# Minibinder design against UPF0125 protein YPO1103

The starting design was a 63-residue, three-helix minibinder against the bacterial UPF0125 protein YPO1103/y3077/YP_1053.

Target sequence: MPDIRVEVVYALSERQYLRTVSLVVGSTVEDAIKASGLLELRPDIDLEKNKVGIYSRPVKLGDKLNDGDRVEIYRPLIADPKELRRQRAEQAKK

Starting design: PGKELEELMEKLEKLFDEGKLSEEDEEQFFFLENAVEYPGPTDEKAAEKALERAKEAYNRAMQ

Co-folded model of the target and the binder:
Amino acid sequence: MPDIRVEVVYALSERQYLRTVSLVVGSTVEDAIKASGLLELRPDIDLEKNKVGIYSRPVKLGDKLNDGDRVEIYRPLIADPKELRRQRAEQAKK
Amino acid sequence: PGKELEELMEKLEKLFDEGKLSEEDEEQFFFLENAVEYPGPTDEKAAEKALERAKEAYNRAMQ
């Protein structure tokens, strides 16, 4: 089959949403999320704010998928990782 | 199981403070730090992959 099968997960503290989707080879992370139906089920998901990973590895929405991947949508960060990185870099200079 | 990951995260934090992580490894470190603070997928496979990612970043930084 030219199709791949991937899972899309949105995990909250009290519940987890898991969908399995079939996509053509060459599909992206964004394609999987859109095909999962989670954006309609949870309008609070914002792909510009929510971090996305595959098996705990950060990914971009345009990254290609492999068969058996699990796309993970995380809750929005309370702290901005770029700001934390900048603060620690400033401390290291001192 | 979770103890090994916790120890690796402490080591990665020290490497970050020392400026020894590449930009890619820094992103991986912050991603894992966020996942620990906000529960991600809770199954056993997800936990194993998180540990695997931490080991990869540490090993790259120690080369």

Binder helix 2 lay across the target, with its Phe31 against target Val52, Gly53, Ser56 to Pro58 and Tyr74. Binder Phe16 and Phe30 met the target helix around Pro81 and Arg85, the loop after helix 2 reached the strands around target Val9, and helix 3 rested on target Tyr55.

All structures, and every gain, loss or tie in binding, were computed rather than measured. Each round modified the baseline, the best design up to that point.

## Helix 2 and its surroundings

Round 1 tried L32E, at a leucine that only grazed target Ser56. The variant was predicted to bind more weakly and could not be placed reliably on the target. So faint a contact does not explain the result.

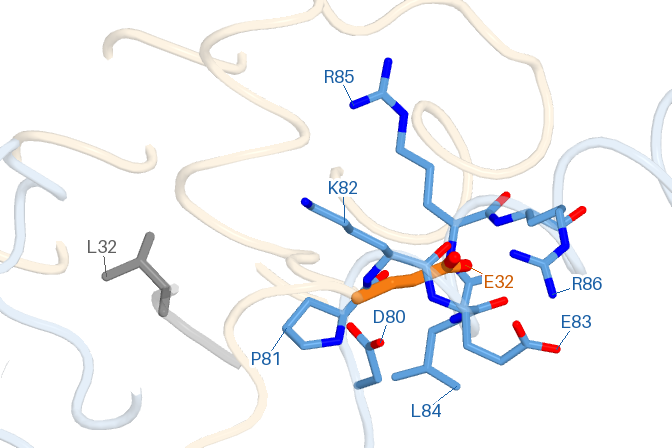
L32E laid onto the earlier pose, with target Asp80 to Arg86 (old side chain gray, new orange, target blue). These views use one predicted model apiece and draw its polar contacts as dashes; the text follows the consensus of the predictions, so the two can differ.

Round 2 made E26D+F30I. Binder Glu26 had no lasting contact, while Phe30 lay against target Pro81 and Arg85. The calculation favored the pair, which became the baseline. The pose shifted: Asp26 formed a salt bridge with target Arg85, Ile30 met target Ala79, Pro81 and Leu84, and binder Phe16 gained Pro81 and Leu84. Closer engagement of this target helix probably helped, though neither change was tested alone.

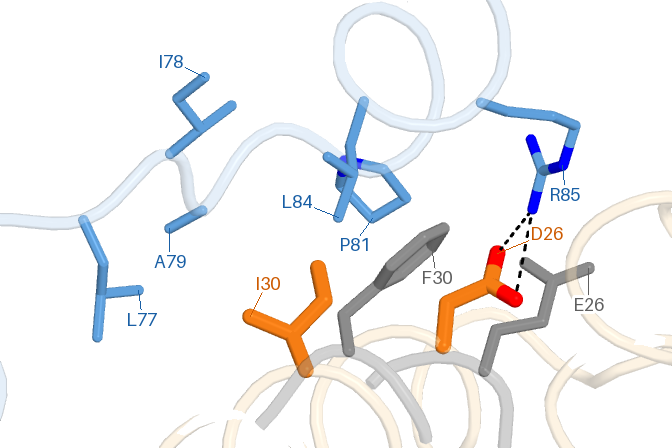
E26D+F30I with target Ala79, Pro81, Leu84 and Arg85.

In round 3, Y38R+P41V replaced a tyrosine touching target Ser13 and Arg75 and a proline touching target Val9, Gln16 and Leu18. Predicted binding was about the same, so the baseline stayed. Binder Arg38 moved to target Tyr74, and Val41 hydrogen-bonded through its backbone to target Arg70, perhaps offsetting the lost contacts.

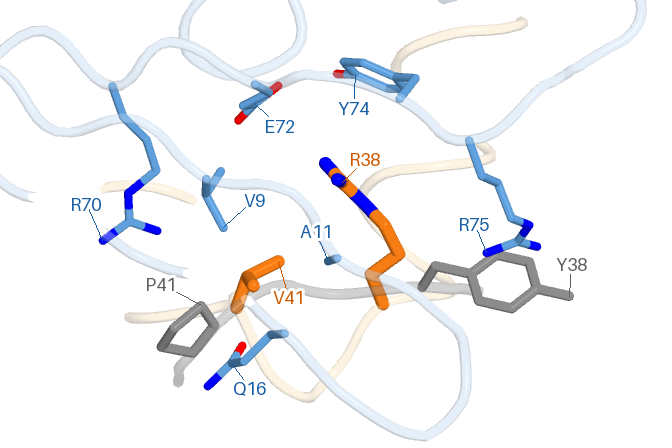
Y38R+P41V with target Val9, Arg70, Tyr74 and Arg75.

Round 4 tested F16L+E27N. Binder Phe16 covered target Pro81, Leu84, Arg85 and Arg88, and Glu27 touched target Pro58. This was computed to be unfavorable. Asn27 kept its contact, but Leu16 reached only target Lys82 and Arg85, and binder Asp17 and Asp26 lost their salt bridges. Leucine may have covered the helix less well than a ring.

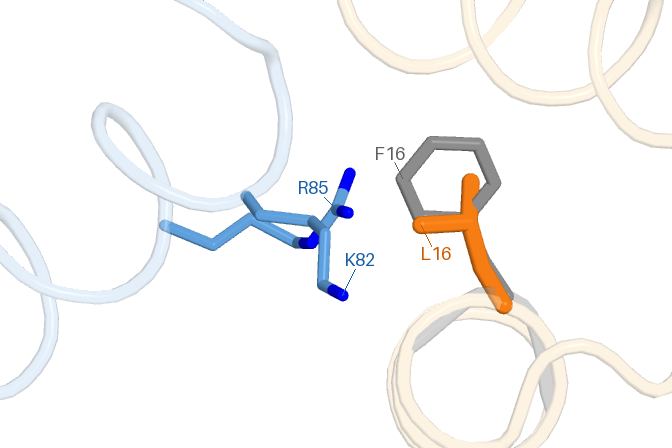
F16L with target Lys82 and Arg85, the old binder laid onto the new pose.

Round 5 introduced N34E+G40M, where binder Asn34 touched target Tyr74 and Leu77, and Gly40 only brushed the strands. The design was predicted to bind more tightly, and both changes were kept. Glu34 paired with target Arg75, while Met40 settled on target Ala11, Glu72 and Tyr74. The complementary charge, the added nonpolar surface or both could be responsible.

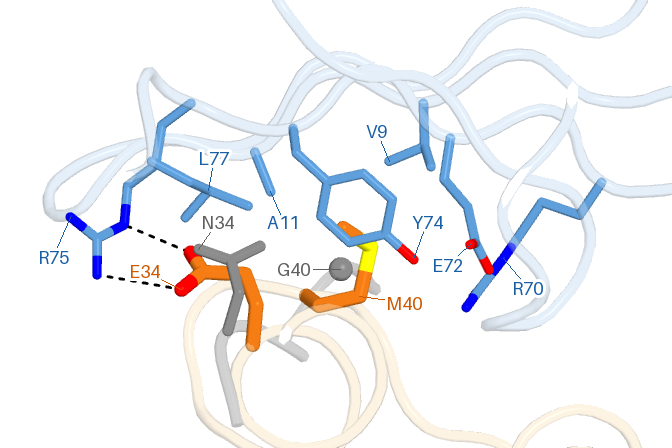
N34E+G40M with target Ala11, Glu72, Tyr74 and Arg75.

Round 6 made F31M, at the central ring lying against target Lys51 to Gly53, Ser56 to Pro58 and Tyr74. The change was computed to be favorable and was carried forward. Met31 kept most of those contacts, while binder Ile30 and Glu34 gained target Ile78. A flexible side chain may have let helix 2 seat better.

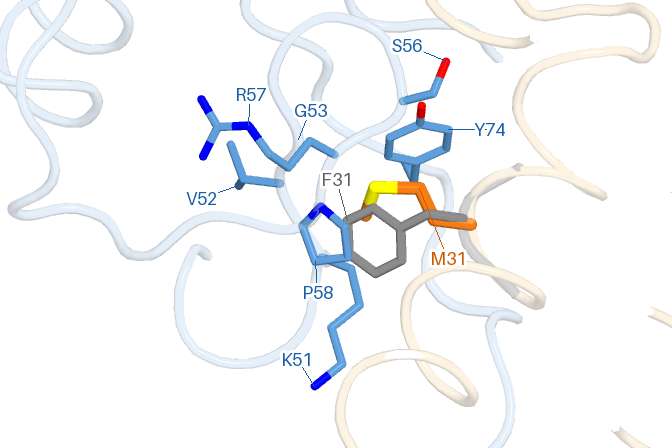
F31M with target Gly53, Ser56, Pro58 and Tyr74.

## Facing the target helix

Round 7 tried I30F, at an isoleucine touching target Ile78, Pro81 and Leu84. The calculation disfavored it. Both Phe30 and binder Glu34 lost target Ile78, suggesting that the ring fitted less well on this baseline, despite new salt bridges elsewhere.

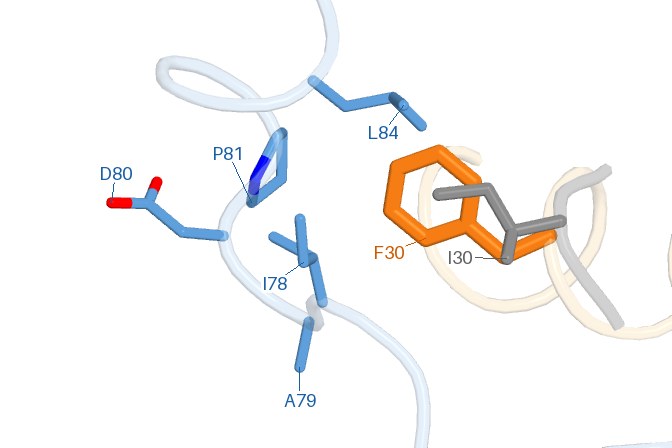
I30F with target Ile78, Pro81 and Leu84.

In round 8, F16Q replaced the ring resting on target Pro81, Leu84 and Arg85. The variant was predicted to bind much more weakly. Gln16 touched only Pro81, and binder Glu13 and Asp17 lost their salt bridges to target Arg88. The ring probably both covered nonpolar surface and held these acids in position.

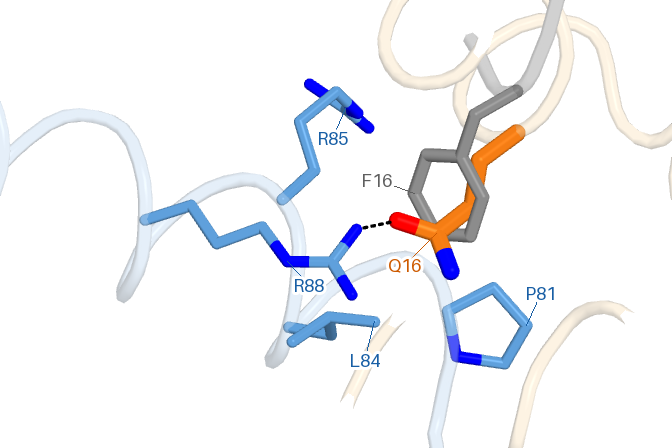
F16Q with target Pro81, Leu84, Arg85 and Arg88.

Round 9 combined I30F+P41L. Binder Ile30 again started on target Ile78, Pro81 and Leu84, and Pro41 on target Val9 and Gln16. The combination was computed to be unfavorable. Phe30 lost Pro81, Leu41 left the strands, and helix 3 lost hydrogen bonds to target Ile54 and Gly68. Either change could have contributed.

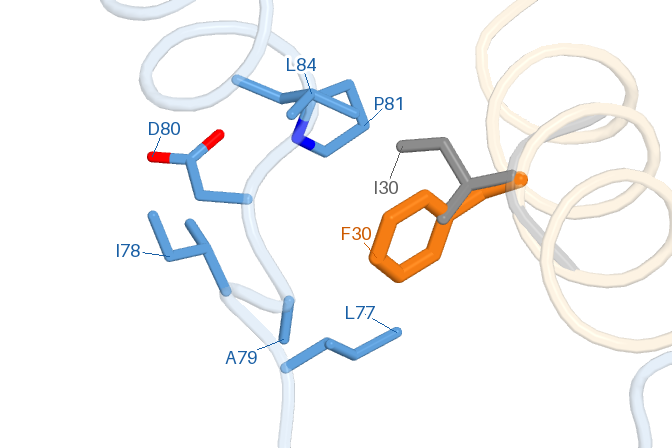
I30F with target Ile78, Pro81 and Leu84.

## The end of helix 2 and the loop

Round 10 made G2S+E33K+Y38L+P41L. Binder Gly2 and Glu33 had no stable contacts, Tyr38 grazed target Ser13 and Gln16, and Pro41 touched target Val9 and Gln16. Tighter binding was predicted, and the whole set entered the baseline. Leu38 lay against target Ala11, Leu12 and Arg75, and binder Met40 gained a backbone hydrogen bond to target Arg70. These plausibly helped, though no change was isolated. Ser2 stayed free, Leu41 made little contact, and Lys33 sat near the like-charged target Arg88.

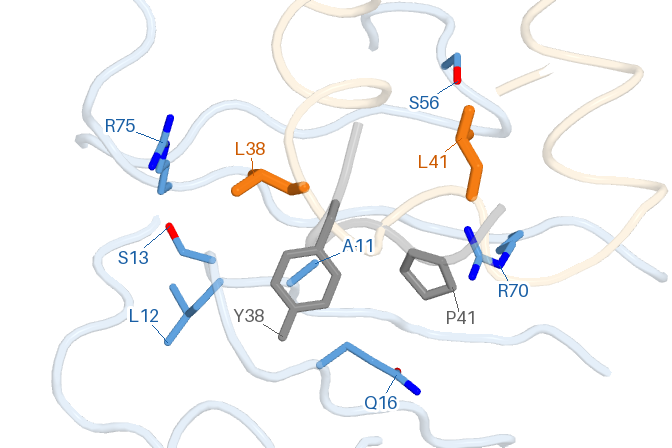
Y38L+P41L with target Ala11, Leu12, Ser56 and Arg75.

Round 11 tested Q28I+P39F. Binder Gln28 hydrogen-bonded to the backbone of target Ser56, and Pro39 lay on target Ala11 to Ser13. The calculation strongly disfavored the pair. Ile28 touched target Pro58 but could not make that bond. Phe39 spread over target Val9, Ala11, Arg70, Glu72 and Tyr74, while binder Met40 lost Val9. The missing bond or crowding in the loop may have been the cost.

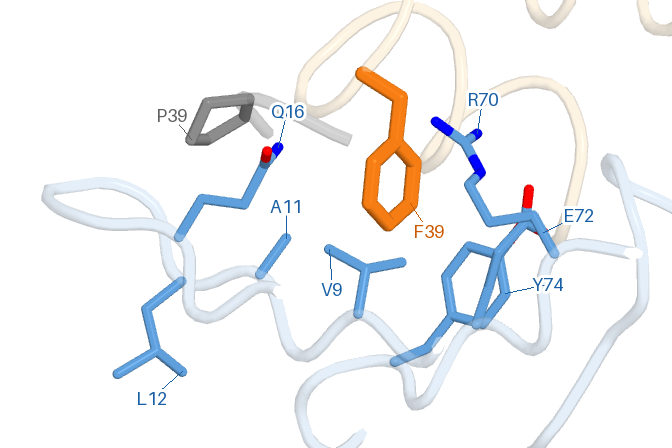
P39F with target Val9, Ala11, Arg70, Glu72 and Tyr74.

Round 12 tried K33R+E34Q. Binder Lys33 was near target Arg88, and Glu34 touched target Tyr74 and Ile78 and paired with Arg75. Predicted binding hardly changed, and neither change was kept. Arg33 remained beside Arg88, while Gln34 held Tyr74 without the salt bridge, suggesting that this charge pair was dispensable here.

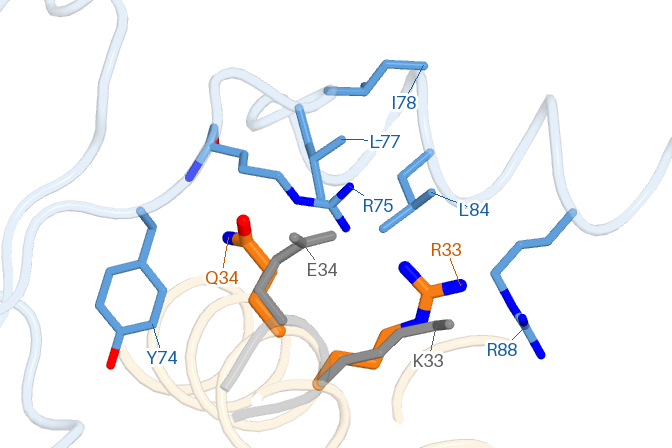
K33R+E34Q with target Tyr74, Arg75 and Arg88.

Round 13 made I30F+P39G, with binder Ile30 on target Ile78, Pro81 and Leu84, and Pro39 on target Ala11 to Ser13. The pair was computed to be favorable and became the baseline. Phe30 touched Pro81 and Leu84, as in round 7, but the backbones of binder Leu38 and Gly39 now hydrogen-bonded to target Gln16. Glycine may have freed the loop, although the baseline had also changed since Phe30 was last tried.

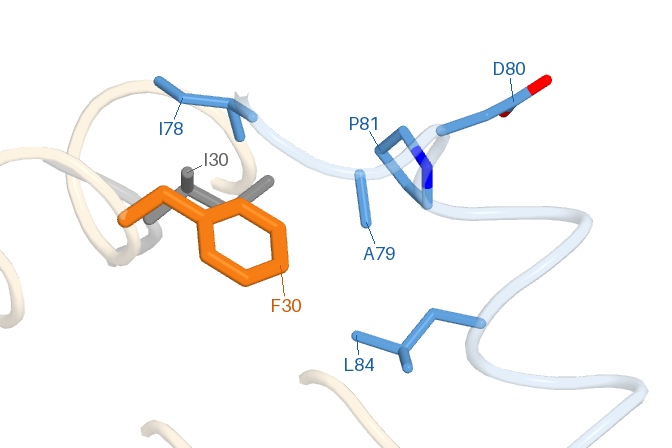
I30F with target Ile78, Pro81 and Leu84.

## Helices 1 and 3

In round 14, K45T replaced a lysine that lay on target Tyr55 and hydrogen-bonded to the backbone of target Gly68. The calculation was essentially indifferent, so Lys45 stayed. Thr45 kept only the Tyr55 contact, implying that the hydrogen bond added little.

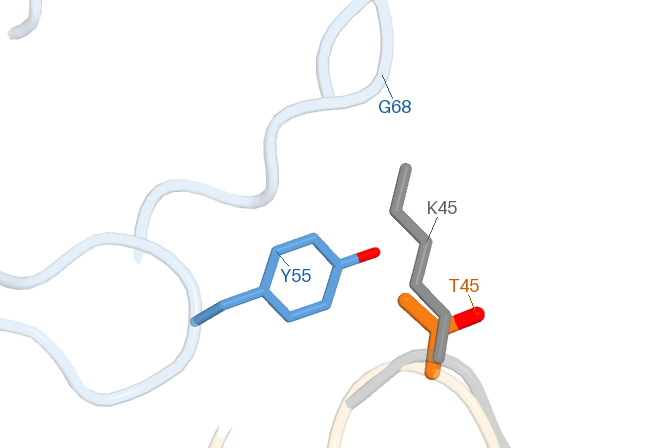
K45T with target Tyr55 and Gly68.

Round 15 tested F16H+E27L+E34D+K49N. The original residues touched, respectively, target Pro81, Leu84 and Arg85; Pro58; Tyr74 and Arg75; and Tyr55. Far weaker binding was predicted. Leu27, Asp34 and Asn49 kept their partners, but His16 had no lasting contact, and binder Asp26 lost target Arg85. Position 16 was the likeliest cause, though not isolated.

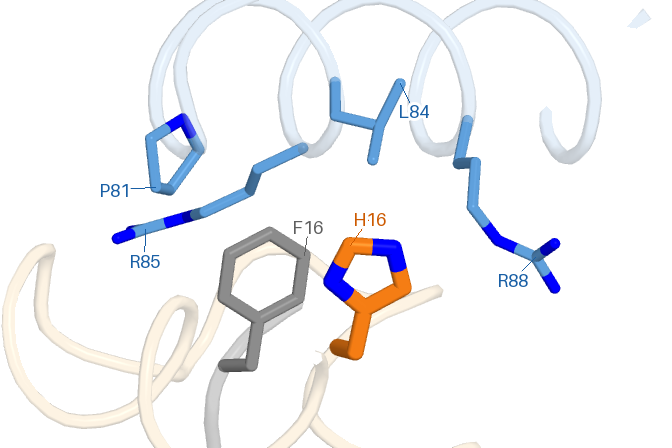
F16H with target Pro81, Leu84, Arg85 and Arg88.

Round 16 made F16T+E34D+K45R+A46L. Binder Phe16 sat on the target helix, Glu34 on target Tyr74 and Arg75, and Lys45 and Ala46 on target Tyr55. The set was computed to be strongly unfavorable. Thr16 hydrogen-bonded to target Arg85 but lost the ring's packing, while the other three positions kept their contacts. Polar bonds apparently could not replace the nonpolar cover.

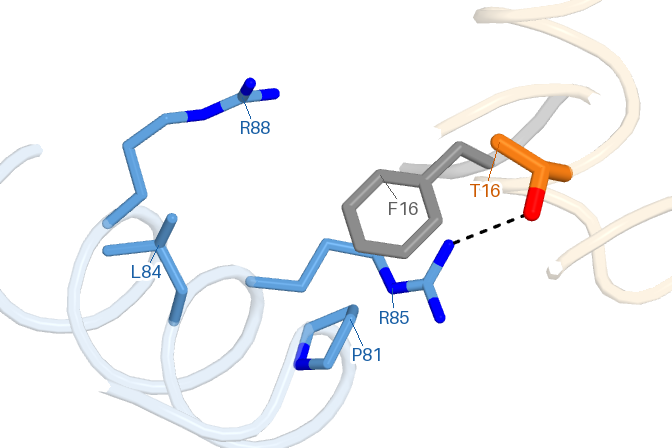
F16T with target Pro81, Leu84, Arg85 and Arg88.

Round 17 tried F16R+R53N. Binder Phe16 covered the target helix, while Arg53 bonded to the backbone of target Ile54 and Tyr55, beside the like-charged Arg57. This variant was predicted to bind much more weakly. Asn53 hydrogen-bonded to Arg57 and lost Ile54, and Arg16 made no stable contact. A positive charge facing target Arg85 and Arg88 probably compounded the loss of the ring.

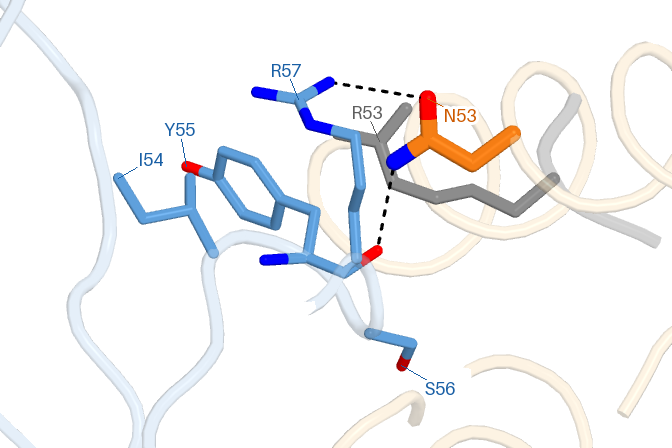
R53N with target Ile54, Tyr55, Ser56 and Arg57.

## The whole interface

The best design came from round 13. It was predicted to bind much more tightly than the start, with a confidently modelled interface. It carried G2S+E26D+F31M+E33K+N34E+Y38L+P39G+G40M+P41L, with position 30 back to phenylalanine.

Final design: PSKELEELMEKLEKLFDEGKLSEEDDEQFFMLKEAVELGMLTDEKAAEKALERAKEAYNRAMQ

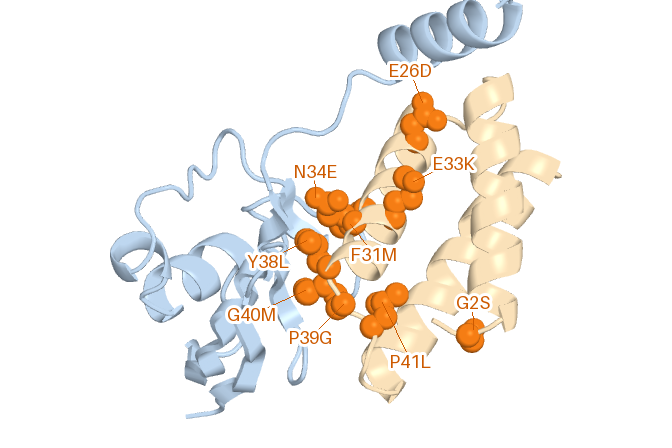
The final complex, with the target pale blue, the binder pale orange and side chains that differ from the start as orange spheres.

The predictions favored phenylalanine at binder position 16, over target Pro81, Leu84 and Arg85. Every variant replacing it was disfavored, most sharply with polar or charged residues. Around it, the acids at binder positions 13, 17 and 26 paired with target Arg85 and Arg88. At the center, binder Met31 was preferred to phenylalanine against target Gly53, Pro58 and Tyr74. Binder position 30 took either isoleucine or phenylalanine, depending on context.

On the strands, the favored combination was binder Leu38, Gly39 and Met40, offering nonpolar side chains to target Val9 and Ala11 and backbone hydrogen bonds to target Gln16 and Arg70. Binder positions 34 and 45 tolerated uncharged polar residues that kept contact with target Tyr74 and Tyr55, respectively. The predictions argued against replacing binder Phe16, placing glutamate at 32, or combining a bulky ring at 39 with the loss of Gln28.